# Fitting a nanobody to a bacterial VOC domain protein

How do you hold on to a surface that is both oily and charged? This site on a bacterial VOC domain-containing protein mixes phenylalanines and prolines with histidines, an arginine and exposed backbone. A binder has to cover the nonpolar parts without stranding polar groups away from water.

All structures and binding effects here come from prediction, not laboratory tests.

The target: MLISRIDHISIAVEDHARAERFFRDVLGVVPGMEGSDPITKFFWQVFSAGDLSRLEIISPTGPGSFLDGFLKSRQGGVHHITFQTPDIARAMDHLKKNGVPFFGYHEYAEWYWKELFIHPRDAFGVLIQIAEFNANDWLSNDVKLPEGTKWRVDGTETGATLTLAHPGGGKASVTLDRQEIAELIAALKKCS

The starting nanobody: EVQLQASGGGLVQAGGSLRLSCAASRSISGDFIRGWYRQAPGKQRELVASIFGKSDTYYPDSVKGRFAISRDNAENTVYLQMNSLKPEDTAVYYCNTFNLGLEDFWGQGTQVTVSS

Modelled complex:
Amino acid sequence: MLISRIDHISIAVEDHARAERFFRDVLGVVPGMEGSDPITKFFWQVFSAGDLSRLEIISPTGPGSFLDGFLKSRQGGVHHITFQTPDIARAMDHLKKNGVPFFGYHEYAEWYWKELFIHPRDAFGVLIQIAEFNANDWLSNDVKLPEGTKWRVDGTETGATLTLAHPGGGKASVTLDRQEIAELIAALKKCS
Amino acid sequence: EVQLQASGGGLVQAGGSLRLSCAASRSISGDFIRGWYRQAPGKQRELVASIFGKSDTYYPDSVKGRFAISRDNAENTVYLQMNSLKPEDTAVYYCNTFNLGLEDFWGQGTQVTVSS
């Protein structure tokens, strides 16, 4: 398999703070990791939606940013789409066999991140990033249910529903029958 | 704001060689992808070689083993060494430079004609 999922859409913007307020405060995505690169002169910030899909905002940190050309005549726009692969070496072999040009293979060992790119001319006008990385990275432990708790349990006729705040700003629920409830109680008691 | 000047085209007999050059108006570092494309009359422009960084190269099967892309030590010129040329290699060859800011720069074409 070449692609396991779409990881994120990256939006380049001139005004990062305004874009962050729009996506976070109006559209409701959950902020996560952020950083900057002084060589390429940009700031990046990743956000999560409820289904683990992610949005990235990238912006220049000063003159000479690689984003200057992209933003020259626009306030912002979609810069690239990132696809996750479980095995980038196999992905490269598959692209070669299918005659698809790619470039920019690089390994960032400190982040366990490997990537390559497909030029927009070879991808219907879209810069495609294909990356291999640890899919379990989550951006915030501070997400809580509206009532301010990390979890809620609601009884049903045949068991219970356990609801957790999802790191992406939504909710995750699991329905348990009475046997599963007993098993969960026993498991939790082992940790007390 | 990168200007590219392609040169080195000409007429050559089948089996011969040519070396194309693409000079940039400033030094191009390893964070640009540089490439050669060709276009025959009535055909779409196609990639024939690209290089990213020092040695990350790509070639389609039609030229693999015959063409080699390289760059100079000053990082302002890329070259395309074309060997074992065939009549079907006849085309206008264009150099291109692309960065991850999605800026795209093209040189003027240089004609390559391979006679049988």

Numbering runs sequentially along each chain rather than by an antibody scheme. Every change is to the binder, and each variant is compared with the parent sequence, the best design up to that point.

## CDR2 and CDR3 across the site

The first variant combines p.Tyr58Leu, p.Asn96Tyr, p.Leu100Ser and p.Gly101Thr. In the parent, Tyr58 rests on target Pro101 and hydrogen-bonds to the backbone of target Gly99, while Asn96 bonds to target Arg121. Leu100 lies against target Phe66, Phe103 and Leu127, and Gly101 only grazes the surface. The combination is predicted to strongly disfavor binding. No reliable pose emerges; trading a well-packed leucine for a small polar serine is one plausible cause among several.

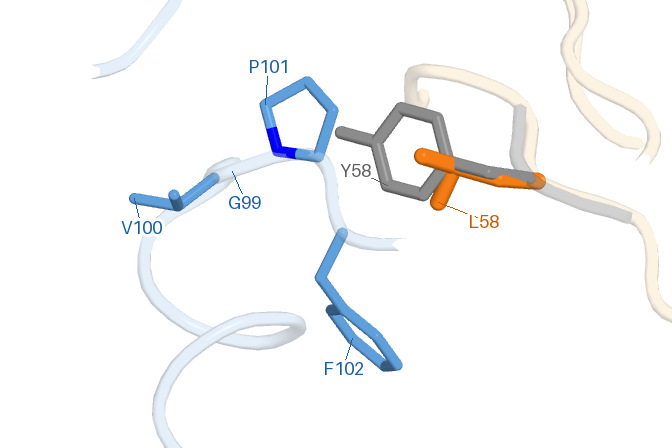
The p.Tyr58Leu change, overlaid on the parent's pose near target Gly99 to Phe102, with the old side chain gray, the new one orange and target residues blue. The close-ups each come from a single predicted structure, whose polar contacts are dashed; some don't hold up in repeat predictions, and the text doesn't count them.

Next come p.Ile33Leu, where the CDR1 isoleucine touches target Phe103, and p.Tyr58Phe, which removes the hydroxyl from the ring on target Pro101. Given these changes, predicted binding rises sharply. Leu33 keeps its contact, while Phe58 gives up the hydrogen bond and covers target Val100 as well as Pro101. A plain ring may suit this nonpolar patch better, though either change could be responsible. Both carry forward.

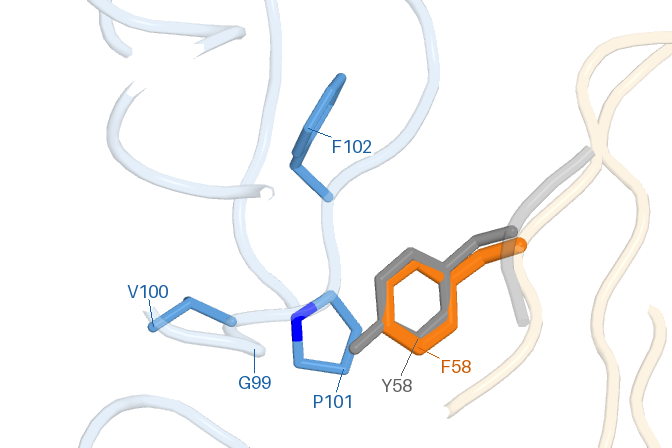
Position 58 with p.Tyr58Phe, beside target Gly99, Val100, Pro101 and Phe102.

The following variant carries p.Leu33Gln and p.Phe58Tyr at those same positions, plus p.Phe98Leu and p.Leu100Ile. Phe98 sits against target Phe103, His119 and Pro120, and Leu100 now reaches target Phe117 too. The modeled effect on binding is a large reduction. The complex has no dependable pose. Tyr58 was compatible with one in the starting design, so suspicion falls more on the polar glutamine and the reshaped CDR3 side chains.

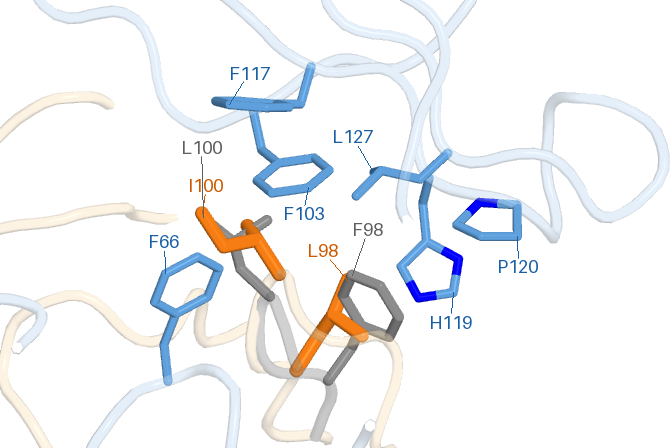
The p.Leu100Ile and p.Phe98Leu changes among target Phe66, Phe103, Phe117, His119, Pro120 and Leu127.

## The CDR3 backbone and neighboring loops

Another variant pairs p.Phe52Met with p.Gly101Thr. Phe52 covers target Phe103 and Gly104, and in this parent Gly101 forms backbone-to-backbone hydrogen bonds with target Phe66 and Phe70. Modeling suggests that the binder loses much of its affinity. Its placement becomes uncertain, perhaps because threonine crowds a close backbone approach, or because methionine lacks the flat face of a ring.

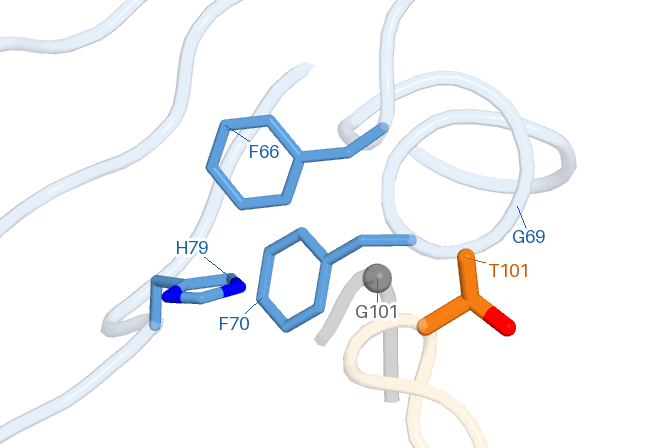
The p.Gly101Thr change next to target Phe66, Gly69, Phe70 and His79.

The same glycine changes in a set comprising p.Asp31Tyr, p.Leu33Tyr, p.Asp56Glu and p.Gly101Arg. Asp31 brushes target Thr40, Leu33 touches target Phe103, and Asp56 hydrogen-bonds to the backbone of target Gly104. Here, predicted binding gets much worse. With no trustworthy pose the cause stays open, but every replacement is larger than the original, so crowding is a reasonable guess.

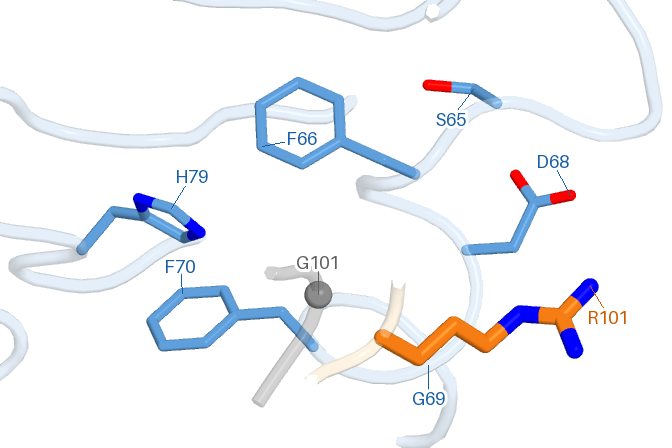
The p.Gly101Arg change near target Ser65, Phe66, Asp68, Gly69, Phe70 and His79.

## Around target His119, Arg121 and Pro101

The pair p.Phe98Ala and p.Asp104Asn alters the ring beside target His119 and Pro120 and the acid that forms a salt bridge with target Arg121. In the model, this heavily disfavors binding. No convincing complex forms. Alanine probably leaves a gap, and neutral asparagine cannot balance the arginine's charge.

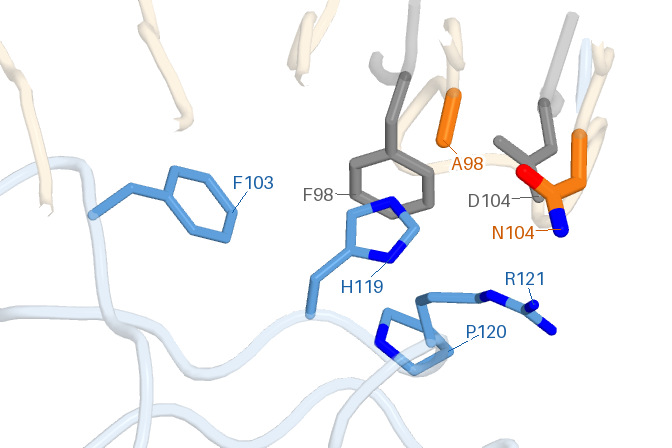
The p.Phe98Ala and p.Asp104Asn changes with target Phe103, His119, Pro120 and Arg121.

Next, p.Phe58Trp enlarges the ring on target Val100 and Pro101, while p.Phe98Asp puts an acid in place of the ring on target Phe103, His119 and Pro120. Computed binding drops steeply.

This time there is a pose to inspect. Trp58 keeps the same partners, and Asp98 gains a hydrogen bond to target His119 and a salt bridge with target Arg121. Leu33 also picks up target His119, and Asp56 target Phe103. However, Leu100 loses target Phe66 and its backbone bond to target His79, and Leu102 loses its own contact with that histidine. The new contacts apparently fail to pay for a less well-seated CDR3.

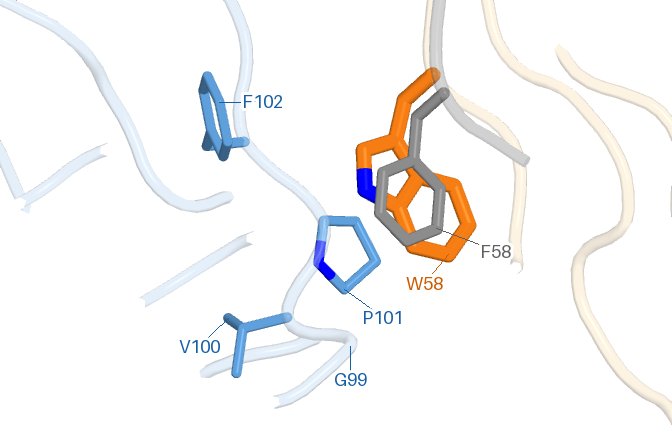
The p.Phe58Trp change beside target Gly99, Val100, Pro101 and Phe102.

## The phenylalanine cluster and its flanks

The next variant joins p.Gly30Asn, at a position with no persistent contact, to p.Leu100Phe. Leu100 nestles among target Phe66, Phe103, Phe117 and Leu127, its backbone bonded to target His79. Judged against the parent sequence, the predicted effect is an improvement. Phe100 keeps all those interactions, and Asn30 makes no lasting contact. The ring probably fills this aromatic pocket more fully, although it is not tested alone. Both changes are kept.

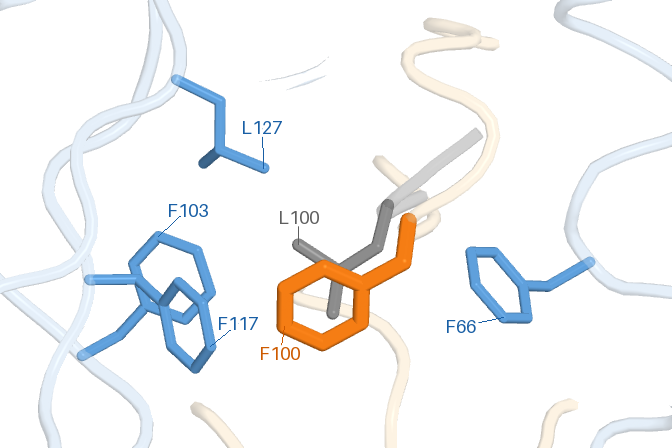
The p.Leu100Phe change among target Phe66, Phe103, Phe117 and Leu127.

With p.Phe58Val and p.Phe98Leu, two rings become aliphatic side chains. In this parent, Phe58 spans target Gly99 to Pro101, and Phe98 meets target Phe103, His119 and Pro120. Modeling indicates a major loss of affinity. The binder finds no well-defined position, which suggests that being hydrophobic is not enough at one or both sites.

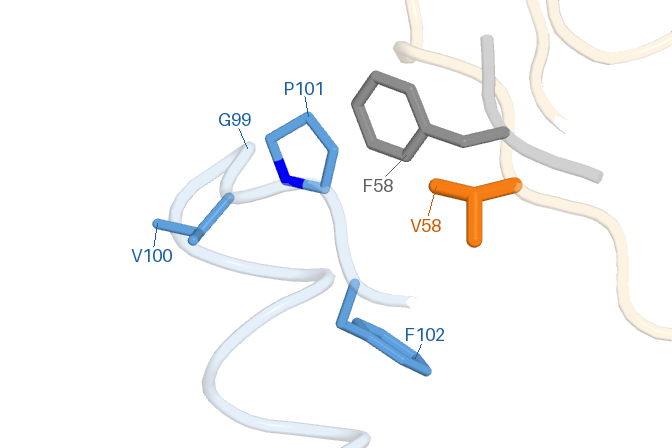
The p.Phe58Val change near target Gly99, Val100, Pro101 and Phe102.

Then come p.Ile28Leu, p.Phe32Asp, p.Lys54Pro and p.Leu102Phe. Of the old residues, only Leu102 steadily touches the target, at its Phe70, His79 and Leu127. With this set, predicted binding gets better. The binder's Phe102 keeps those partners and extends to target Pro120, while the other three remain without steady contacts. The broader ring is the likeliest explanation, but effects on loop shape cannot be excluded. All four enter the parent sequence.

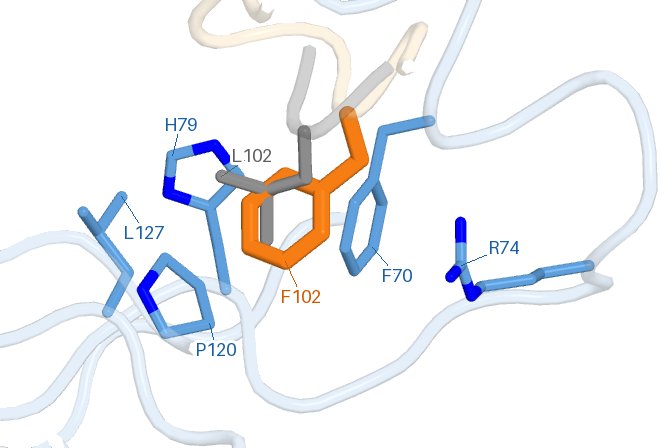
The p.Leu102Phe change with target Phe70, Arg74, His79, Pro120 and Leu127.

## From target Phe103 to the helix at Gly69

A further variant brings together p.Leu33Phe, p.Phe52Ile, p.Asn96Val and p.Asp104Tyr. Leu33 now contacts target Phe103 and His119, Phe52 covers target Phe103 and Gly104, and Asn96 and Asp104 both engage target Arg121. These changes are expected to weigh heavily against binding. No credible pose results. The arginine loses a hydrogen-bond partner and its counter-charge, which may compound altered packing around target Phe103.

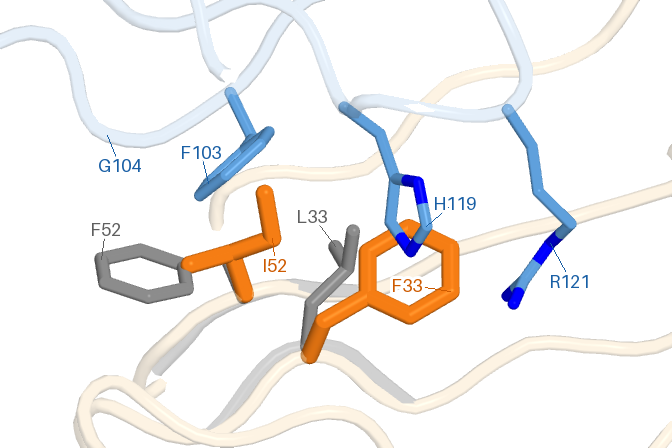
The p.Phe52Ile and p.Leu33Phe changes, overlaid on the parent's pose near target Phe103, Gly104, His119 and Arg121.

In CDR3, p.Gly101Val and p.Glu103Gln affect the glycine whose backbone bonds to target Phe70 and the glutamate resting on target Gly69. Given this pair, modeled binding falls a long way. The pose is unresolved. Glutamine preserves glutamate's shape, though not its charge, so valine is the stronger suspect: like threonine and arginine, it adds bulk where the backbones meet.

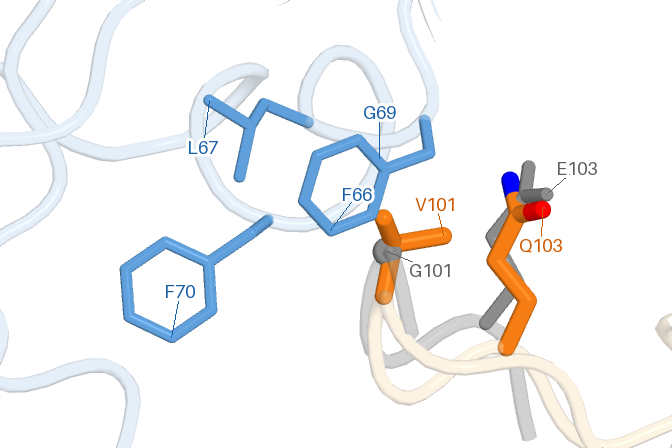
The p.Gly101Val and p.Glu103Gln changes beside target Phe66, Leu67, Gly69 and Phe70.

## Rings across the interface

The next set is p.Phe52Trp, p.Asp56Asn, p.Phe58Gly and p.Phe98Met. The three CDR2 residues line the target's loop from Val100 to Gly104, and Phe98 rests on target His119 and Pro120. The computed effect on binding is a severe reduction. The model cannot place the binder with confidence. Glycine removes all side-chain cover from target Val100 and Pro101, a likely cost, though any of the others may contribute.

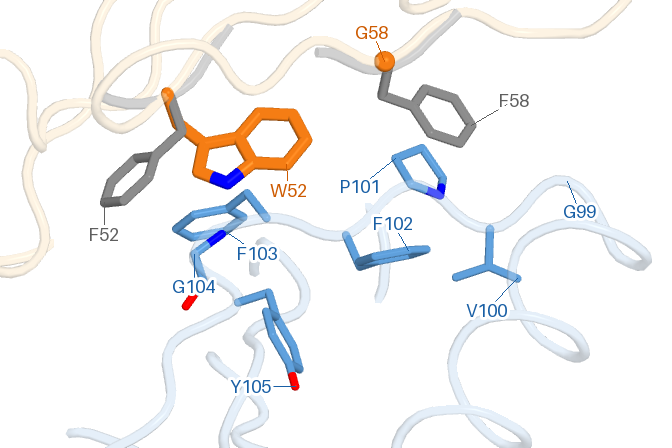
The p.Phe52Trp and p.Phe58Gly changes, overlaid on the parent's pose along target Gly99 to Tyr105.

Another variant combines p.Leu33Gly, p.Phe58Leu, p.Phe98Leu and p.Phe102Lys. The old side chains all provide nonpolar packing, with the binder's Phe102 lying on target Phe70, His79, Pro120 and Leu127. Modeling suggests that affinity is greatly diminished. No reliable arrangement appears, plausibly because packing is thinned throughout and lysine brings a charge to a largely oily patch.

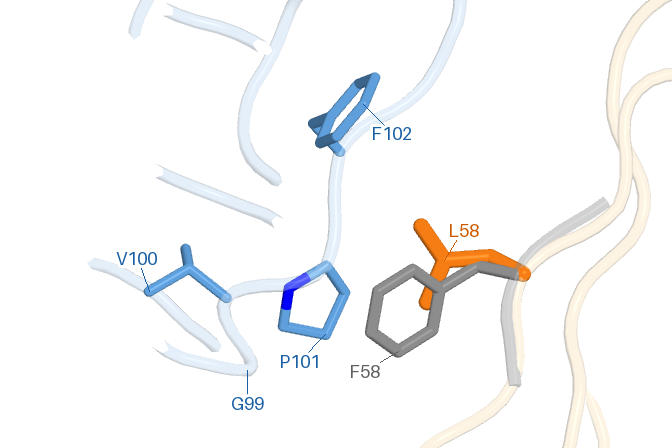
The p.Phe58Leu change, overlaid on the parent's pose beside target Gly99 to Phe102.

The changes p.Phe52Ala, p.Asn96Leu, p.Phe98Leu and p.Phe100Tyr involve the rings on target Gly104 and His119, the hydrogen bond to target Arg121, and the ring inside the phenylalanine cluster. For this combination, predicted binding gets far worse. Again the pose is uncertain. Burying a tyrosine hydroxyl could be costly, but the lost rings and hydrogen bond might equally explain the result.

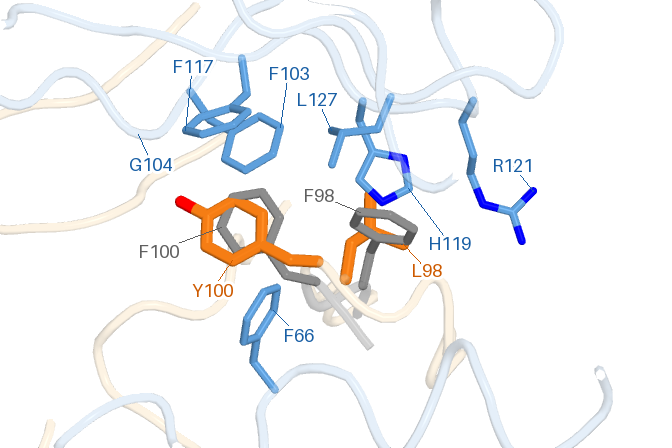
The p.Phe100Tyr and p.Phe98Leu changes among target Phe66, Phe103, Gly104, Phe117, His119, Arg121 and Leu127.

## What this target wants

The best design carries p.Ile28Leu, p.Gly30Asn, p.Phe32Asp, p.Ile33Leu, p.Lys54Pro, p.Tyr58Phe, p.Leu100Phe and p.Leu102Phe. Its interface is modeled with confidence, and it is predicted to bind far better than the starting nanobody.

Its sequence: EVQLQASGGGLVQAGGSLRLSCAASRSLSNDDLRGWYRQAPGKQRELVASIFGPSDTFYPDSVKGRFAISRDNAENTVYLQMNSLKPEDTAVYYCNTFNFGFEDFWGQGTQVTVSS

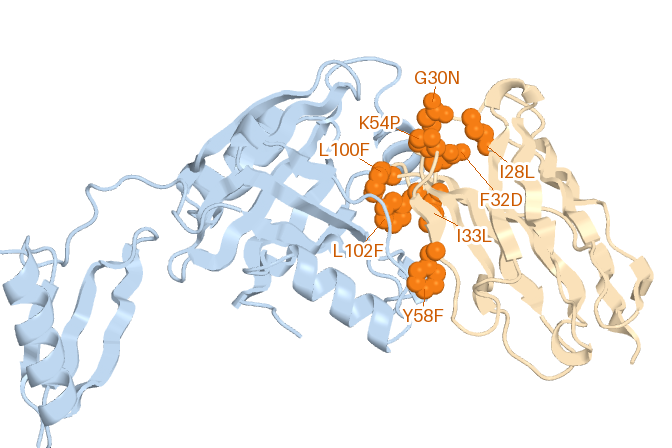
The whole final complex, with the target pale blue, the binder pale orange and side chains that differ from the start shown as orange spheres.

Because changes always come in groups, preferences at single positions are inferences. The predictions favor a CDR3 with phenylalanine at 98 against target His119 and Pro120, at 100 within the aromatic cluster, and at 102 beside target Phe70 and His79. Glycine at 101 appears to let the two backbones meet.

Around that core, they favor Leu33 and Phe52 on target Phe103, Phe58 on target Val100 and Pro101, and Asp56 bonded to the backbone of target Gly104. Target Arg121 is served by the binder's Asp104 salt bridge and by hydrogen bonds from Asn96 and Tyr37. The framework's Trp106 and Leu47 add untested packing on target Arg121 and Pro101, respectively.

The predictions argue against adding a side chain at binder position 101, replacing Phe52 or Phe98, shrinking the ring at 58, putting polar groups into the nonpolar patches, or stripping target Arg121 of its partners.